The target was the DUF7668 domain-containing protein from Serratia.

Target sequence: MREQRVEVLNVAYELIEDFLSHMSNGDYVFLKDKYGVSDAVAVEMRAFLEENVDEINAVILPPPRQIAFNERGGRVPLAAYGEQDENYCWRVECLLWIDGRESEITAYFDLFHENEVFRIEYLYLGS

Starting minibinder: MLSSKEERSLVYKNPELRELVRAYLEKYGATADEFREFARIVAEYADEYGIEAAIEYVEELLS

Folding the sequences together gives this model.
Amino acid sequence: MREQRVEVLNVAYELIEDFLSHMSNGDYVFLKDKYGVSDAVAVEMRAFLEENVDEINAVILPPPRQIAFNERGGRVPLAAYGEQDENYCWRVECLLWIDGRESEITAYFDLFHENEVFRIEYLYLGS
Amino acid sequence: MLSSKEERSLVYKNPELRELVRAYLEKYGATADEFREFARIVAEYADEYGIEAAIEYVEELLS
């Protein structure tokens, strides 16, 4: 159980890092193909980023690995929530680092573990 | 007038409203600027009349 939770967090981190890298670069074709981000969702994502991120070429990343899973200031920067008994769906909340600095922006995902494959589903950006 | 953060809270935290707004964008298309205006209108509707009314509003636009 504890080892499974560590695996879930590590997988979430890797998938979210990949997602955020492509979001940073405006690679909406990749986000659509790999993560199912529809054209409509891409428009809203772009609208949010243009309004809330000062730099067009800002580098958007998950929290540094060293601190991502540890509570700080009453919050865990990258956290997964879910029913232990089912172990196939988790809500993941990832506080964003923008140009190397902690931001006020959180990305929300669901993480699924189905048929021994992990995948994430993007939900929205918020504060 | 609602801030961008307040708009996101009202529109995107609720899964049903979120999916309806996305369905509207899919059907009619929008630039990011056009989306911001639409999202603002929906969020103001939800703030003034409640989430259920906003859902009905977007459903009517889709019908």
């Amino acid at each position: 159980m504890r080892e499974q939770r560590v695996e879930v967090l590590n997988v979430a981190y890797e998938l979210i890092e990949d997602f955020l890298s492509h979001m940073s670069n405006g690679d909406y074709v990749f986000l659509k193909d790999k993560y199912g981000v529809s054209d409509a969702v891409a428009v809203e994502m772009r609208a949010f980023l243009e309004e809330n991120v000062d730099e067009i070429n800002a580098v958007i990343l998950p929290p540094p690995r060293q601190i991502a899973f540890n509570e700080r200031g009453g919050r865990v920067p990258l956290a997964a929530y879910g029913e232990q008994d089912e172990n196939y769906c988790w809500r993941v909340e990832c506080l964003l680092w923008i140009d190397g600095r902690e931001s006020e922006i959180t990305a929300y995902f669901d993480l699924f573990h189905e048929n021994e494959v992990f995948r994430i589903e993007y939900l929205y950006l918020g504060s | 007038m609602l801030s961008s953060k307040e708009e996101r809270s009202l529109v995107y935290k609720n899964p049903e409203l979120r999916e309806l707004v996305r369905a509207y964008l899919e059907k009619y298309g929008a630039t990011a600027d056009e989306f911001r205006e639409f999202a603002r209108i929906v969020a103001e509707y939800a703030d003034e009349y409640g989430i259920e009314a906003a859902i009905e509003y977007v459903e009517e636009l889709l019908s």

All structures and binding outcomes here are computed predictions, and none has been checked by experiment.

## Candidate 1: E59R

The first mutation reversed the charge of binder Glu59, a helix 4 residue with no steady contact to the target. It was predicted to be tolerated, ranking about level with the starting design, which remained the current lead. Arg59 made no steady contact either, so the charge at this position probably mattered little to the interface.

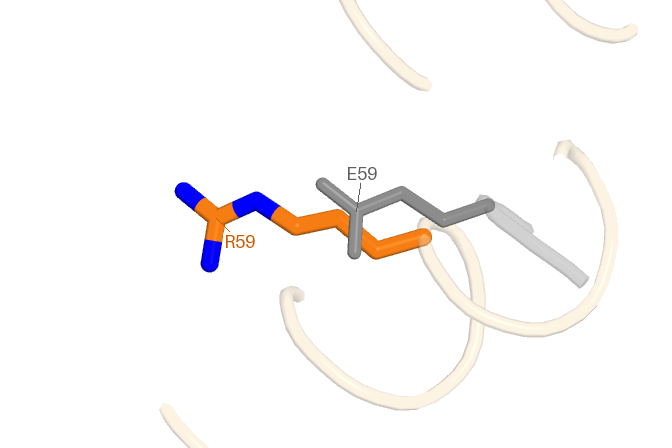
Close-up of E59R, with the old side chain gray and the new one orange; target residues, blue in these views, are too distant to appear here. Throughout, dashed lines are the polar contacts of just the one model drawn; a bond that most other predictions lack is treated as absent in the text.

## Candidate 2: L25I

Binder Leu25, in helix 2, rested against target Ala40 and was exchanged for its isomer, isoleucine. Predicted affinity was lower, and the mutation was dropped. The variant could not be placed on the target with confidence. Isoleucine branches closer to the backbone and may have fitted these particular surroundings less well, but there were no reliable contacts to confirm that.

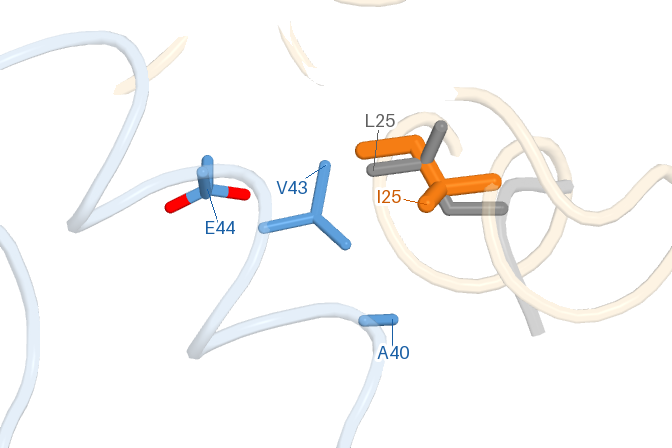
L25I beside target Ala40, Val43 and Glu44.

## Candidate 3: Y12L/A32V/F35Y

In binder helix 1, Tyr12 lay against target Tyr124. In helix 3, Ala32 only grazed target Val43, Arg46, Ala47 and Glu50, while Phe35 covered Val43, Glu44 and Ala47. Replacing all three gave much higher predicted affinity, and this candidate became the current lead.

Leu12 kept the contact with target Tyr124 and added Glu44. Val32 settled against Arg46 and Ala47, and Tyr35 covered the same patch as the phenylalanine had. The larger valine plausibly filled space along the target helix that alanine left open, though the gain could not be assigned to any one mutation.

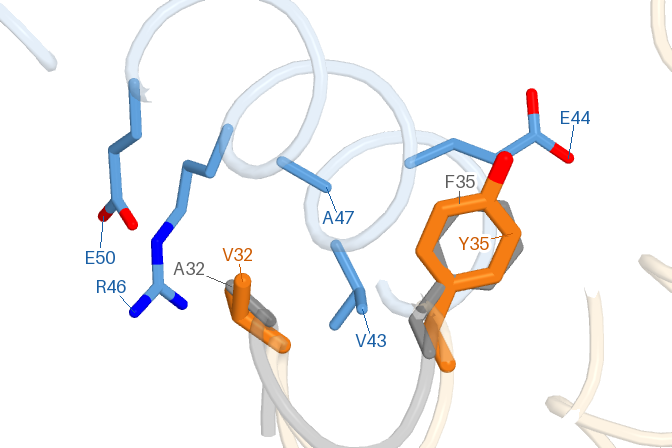
F35Y and A32V with target Val43, Glu44, Arg46, Ala47 and Glu50.

## Candidate 4: L12I/K13H/Y35F

Binder Leu12 touched target Glu44 and Tyr124, the adjoining loop residue Lys13 also touched Tyr124, and Tyr35 sat over Val43, Glu44 and Ala47. The three mutations were predicted to be strongly damaging and were not kept.

Phe35 retained its patch, but neither Ile12 nor His13 held a steady contact. Instead, binder Leu10 met target Ala47, and binder Val11 met Phe48 and Tyr124. Binder Arg8 lost its salt bridge to target Glu51, and binder Arg36 lost its packing and backbone hydrogen bond with Ala47. This suggested that helix 1 had been reseated in a less favorable way.

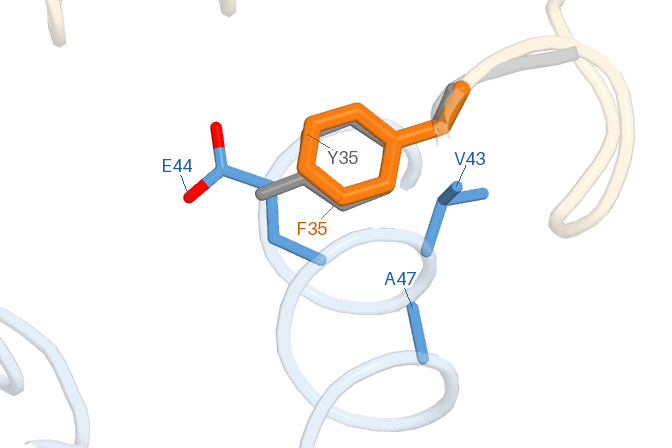
Y35F over target Val43, Glu44 and Ala47.

## Candidate 5: K5E/R8E/R22A

This candidate replaced three basic binder residues. In helix 1, Lys5 brushed target Glu51 and Asn52, and Arg8 formed a salt bridge with Glu51. In helix 2, Arg22 lay against target Val41 and Glu44, paired with the Glu44 carboxylate and hydrogen-bonded to the Leu123 backbone.

Predicted affinity fell steeply, so the current lead stood. No dependable binding pose emerged. Glutamates near target Glu51 would be expected to repel it, and alanine could supply none of the polar bonds of Arg22; either effect might have been responsible.

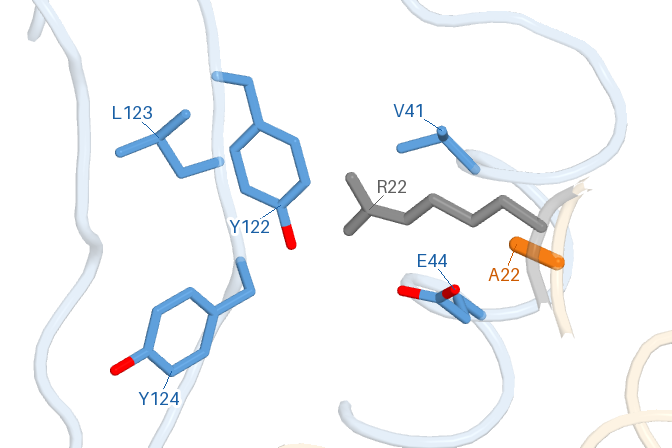
R22A, overlaid on the lead's pose, with target Val41, Glu44, Leu123 and Tyr124.

## Candidate 6: R18M/A30Y

Binder Arg18, in helix 2, leaned on target Tyr124, while the loop residue Ala30 made only a glancing contact with target Val43. The pair of mutations was predicted to be severely damaging and was set aside. The variant's placement on the target was uncertain. Methionine removed a charged group next to an aromatic ring and tyrosine added bulk to a loop, but their effects could not be separated here.

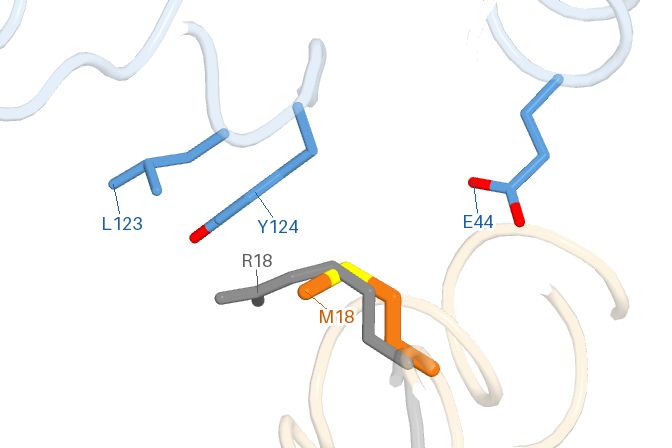
R18M near target Glu44, Leu123 and Tyr124.

## Candidate 7: K13F/R22P/R36W

Binder Lys13 touched target Tyr124, and Arg22 linked target Val41, Glu44 and Leu123. Binder Arg36, in helix 3, packed against target Ala47, hydrogen-bonded to its backbone and formed a salt bridge with Glu50. With all three replaced, predicted affinity was far lower, and the lead was unchanged.

The complex could not be modelled confidently. Neither proline nor tryptophan can form a salt bridge, and a proline within helix 2 probably strained the binder's own fold as well.

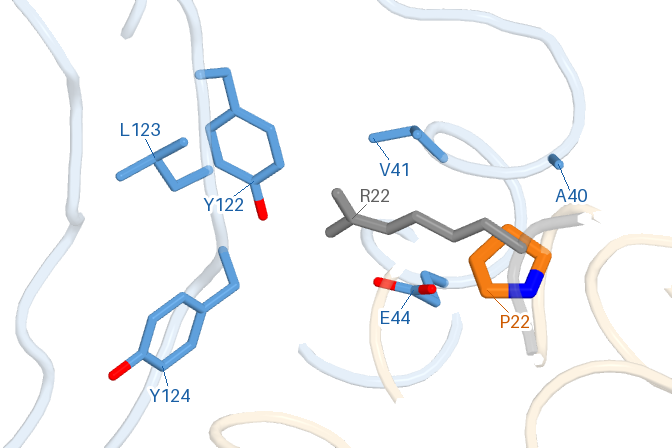
R22P, overlaid on the lead's pose, among target Ala40, Val41, Glu44, Leu123 and Tyr124.

## Candidate 8: S4A/L12Y

Binder Ser4, early in helix 1, was only just in contact with target Glu51, and Leu12 sat against Glu44 and Tyr124. Removing the serine hydroxyl and restoring the original tyrosine was predicted to be highly damaging, and both mutations were discarded.

Ala4 still grazed target Glu51, and Tyr12 touched the same residues as leucine, so the contacts did not explain the drop. A poorer fit of the bulky ring was one possibility, and the missing hydroxyl another.

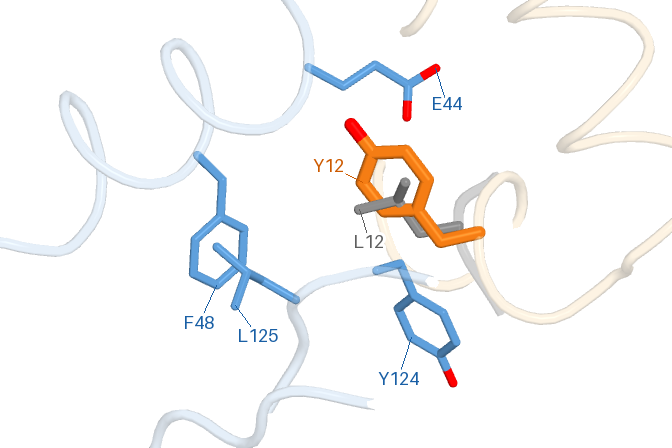
L12Y with target Glu44, Phe48, Tyr124 and Leu125.

## Candidate 9: E7W/K13P

Binder Glu7, in helix 1, had no steady partner on the target, whereas Lys13 rested on target Tyr124. These mutations were predicted to be advantageous, and both were carried forward in the new lead.

Trp7 also made no steady contact. Pro13 kept the packing against target Tyr124, and binder Arg8 gained a contact with target Phe48. Proline may have stiffened the loop after helix 1 in a useful shape, although an indirect contribution from E7W could not be excluded.

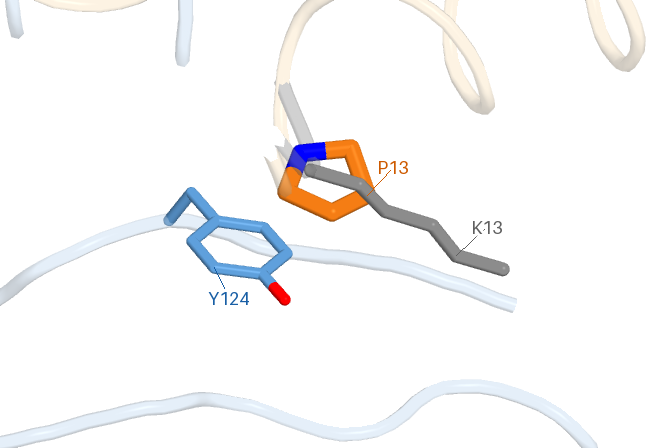
K13P next to target Tyr124.

## Candidate 10: L25I

L25I was tried again, now in a binder carrying the mutations of candidates 3 and 9. Leu25 still touched target Ala40. Predicted affinity rose, and this variant took over as the current lead.

Ile25 reached both Ala40 and Val43 on the target, a small hydrophobic patch suited to a branched aliphatic side chain. Since the same mutation had been unfavorable in candidate 2, its value apparently depended on its surroundings. The intervening mutations may have positioned helix 2 so that isoleucine could fit.

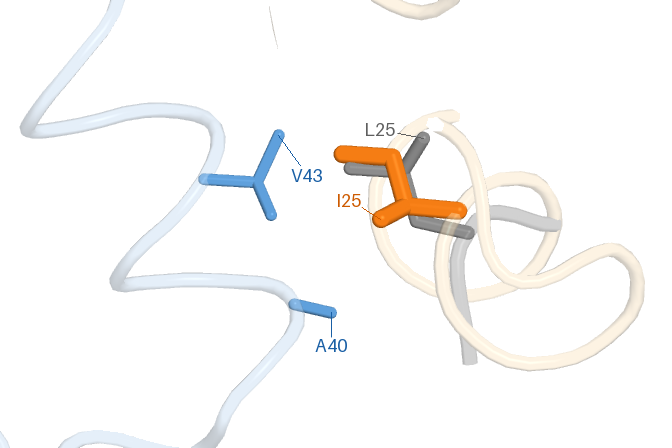
L25I against target Ala40 and Val43.

## Candidate 11: R18M

Here binder Arg18, which lay on target Tyr124, was changed to methionine with no accompanying mutation. The result was a much lower predicted affinity, and arginine was retained.

Met18 still touched target Tyr124, but binder Pro13 no longer did, and binder Arg36 lost its packing against target Ala47. A long nonpolar chain thus seemed insufficient. The guanidinium group of arginine, which can stack on aromatic rings and complement a nearby acid such as target Glu44, probably helped seat the binder.

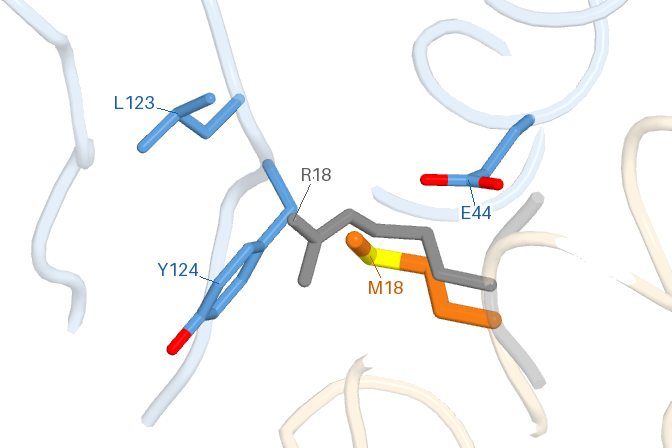
R18M with target Glu44, Leu123 and Tyr124.

## Candidate 12: S4H/V32I

In the current lead, binder Ser4 hydrogen-bonded to target Glu51, and Val32 fitted against target Arg46 and Ala47. Enlarging both was predicted to be very damaging, and neither change was adopted.

His4 had no steady contact, while Ile32 kept the partners of valine. Binder Glu26 gained a hydrogen bond to the target Ala40 backbone, but binder Arg8 lost its bond to the Ala47 backbone and Ile25 lost touch with Val43. The extra bulk at either position may have nudged the binder out of its close fit.

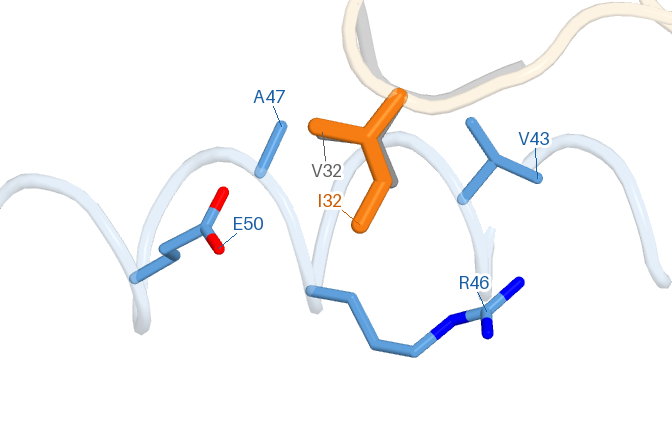
V32I alongside target Val43, Arg46, Ala47 and Glu50.

## Candidate 13: R18D

Binder Arg18, the neighbor of target Tyr124, was replaced by a short acidic residue. Predicted affinity dropped sharply, leaving the lead as it was. No trustworthy pose was obtained. Aspartate has little reach toward the ring and would bring negative charge near target Glu44. Together with R18M, this suggested that the position needed positive charge, probably along with length.

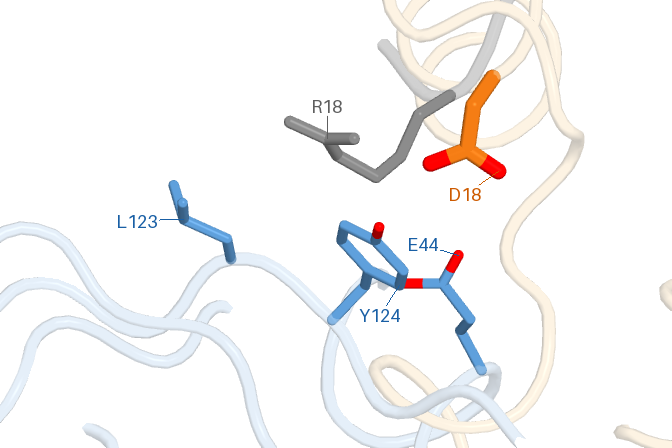
R18D, overlaid on the lead's pose, near target Glu44, Leu123 and Tyr124.

## Candidate 14: R22Y

Binder Arg22 touched target Val41, formed a salt bridge with Glu44 and hydrogen-bonded to the Leu123 backbone. Tyrosine in its place was predicted to be strongly damaging and was not carried forward.

Tyr22 preserved a good deal, packing against target Val41 and Glu44 and still bonding to Leu123. The salt bridge was gone, however, as was the hydrogen bond from binder Arg8 to the target Ala47 backbone. Charge pairing with Glu44 was the likeliest missing ingredient, consistent with the earlier candidates containing Ala22 or Pro22.

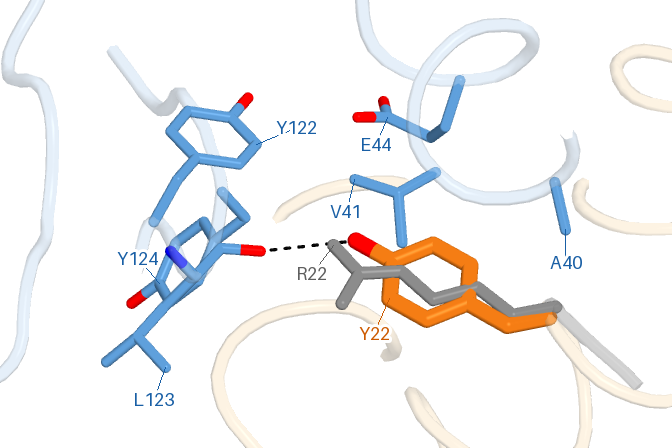
R22Y among target Ala40, Val41, Glu44, Leu123 and Tyr124.

## Candidate 15: R8K/L12Y/V32A

Binder Arg8 hydrogen-bonded to the target Ala47 backbone, lay against Phe48 and formed a salt bridge with Glu51. Binder Leu12 touched target Glu44 and Tyr124, and Val32 touched Arg46 and Ala47. This combination had far lower predicted affinity than the current lead and was abandoned.

Lys8 kept only the salt bridge, Ala32 reached only Ala47, and Tyr12 had the same partners as leucine. Lysine lacks the broad, flat hydrogen-bonding head of arginine, and alanine offers less surface than valine. Both losses probably contributed, and Tyr12 may have too, as it had also featured in candidate 8.

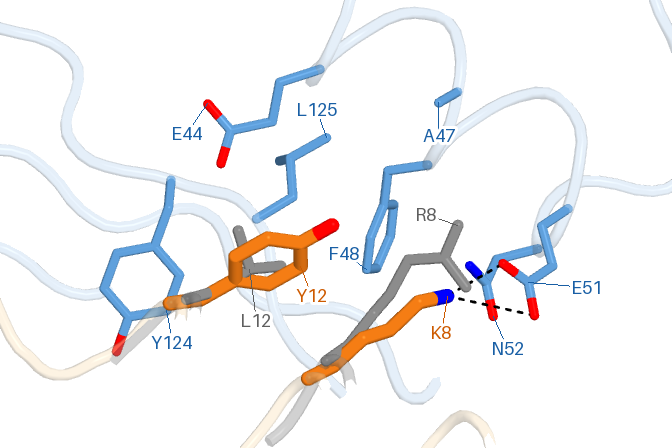
R8K and L12Y with target Glu44, Ala47, Phe48, Glu51 and Tyr124.

## Candidate 16: P13Y/Y35Q

Binder Pro13 met target Tyr124, and Tyr35 spanned target Val43, Glu44 and Ala47. Mutating the two was predicted to be severely damaging, so both original residues stayed. The variant found no convincing position on the target. Tyrosine could have loosened or crowded the loop, and polar glutamine would be a poor substitute for a ring over valine and alanine, but neither explanation was tested alone.

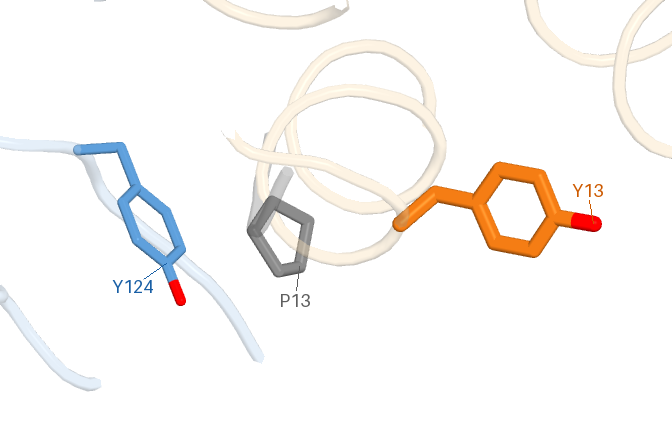
P13Y, overlaid on the lead's pose, beside target Tyr124.

## Candidate 17: L12I

Binder Leu12, lodged against target Glu44 and Tyr124, was changed by itself to isoleucine. Predicted affinity was much lower, and leucine was kept.

Ile12 made no steady contact, and the binder shifted on the target. Binder Val11 moved onto target Phe48, while Ser4 lost its hydrogen bond to Glu51 and Arg8 lost its hold on Ala47 and Phe48. The resemblance to candidate 4 suggested that the site needed the shape of leucine, whose branch lies farther from the backbone, and that this residue helped anchor helix 1.

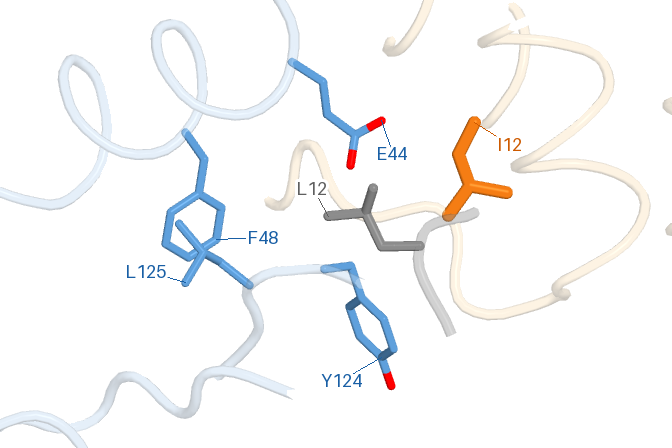
L12I with target Glu44, Phe48, Tyr124 and Leu125.

## Candidate 18: S4Y/P13A/Y35M

Binder Ser4 bonded to target Glu51, Pro13 rested on Tyr124, and Tyr35 covered Val43, Glu44 and Ala47. The triple mutation was predicted to be heavily damaging and did not displace the current lead.

Tyr4 packed against target Phe48 and Glu51 and hydrogen-bonded to the Phe48 backbone, and Ala13 still touched Tyr124. However, Met35 no longer reached target Ala47, and binder Arg8 lost its bond to that residue's backbone. The new contacts apparently did not make up for a looser grip around Ala47 or a more flexible loop.

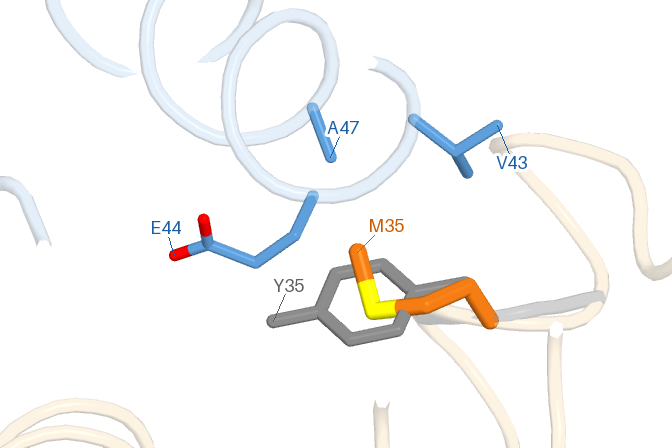
Y35M over target Val43, Glu44 and Ala47.

## The final design

Candidate 10 was the best design overall. It carried E7W/Y12L/K13P/L25I/A32V/F35Y and had a confidently modelled interface, with much higher predicted affinity than the starting binder.

Final sequence: MLSSKEWRSLVLPNPELRELVRAYIEKYGATVDEYREFARIVAEYADEYGIEAAIEYVEELLS

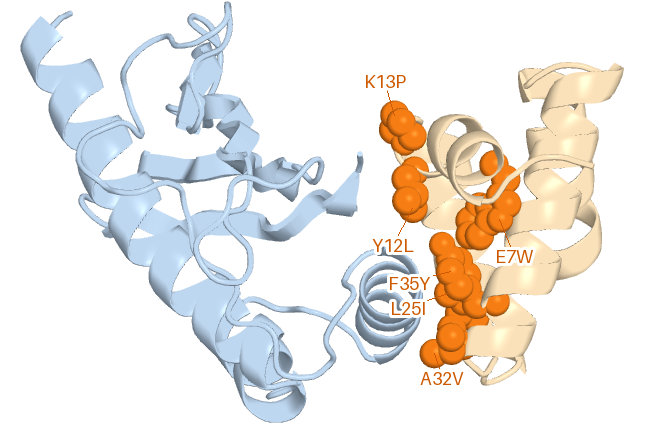
The whole final complex, with the target pale blue, the binder pale orange and the side chains that differ from the start as orange spheres.

## What the predictions favored

The modelled binder gripped the target's helical surface from Ala40 to Glu51 and the neighboring strand at Leu123 and Tyr124. The predictions favored arginines that combined charge pairing, packing and backbone hydrogen bonding. Binder Arg8 engaged target Ala47, Phe48 and Glu51; Arg22 engaged Val41, Glu44 and Leu123; and Arg36 engaged Ala47, Glu50 and Glu51. Of these, only position 22 was tested alone. Binder Arg18, on target Tyr124, was also preferred to both methionine and aspartate.

Around the arginines, the predictions favored closely fitted side chains. On the binder, these were Leu12 and Pro13 at target Tyr124, Val32 at Arg46 and Ala47, an aromatic ring at position 35 over Val43, Glu44 and Ala47, and a small Ser4 bonding to Glu51. Most of these preferences came from combined mutations. Binder Ile25 suited target Ala40 and Val43, but only in the later background, and binder positions 7 and 59 made no steady contact.

The predictions argued against removing the interface arginines, placing acids opposite the target's glutamates, putting proline inside helix 2, and using isoleucine or, less certainly, tyrosine at binder position 12. Even a mutation that kept its own contacts could lower predicted affinity, often alongside the loss of contacts elsewhere in the interface.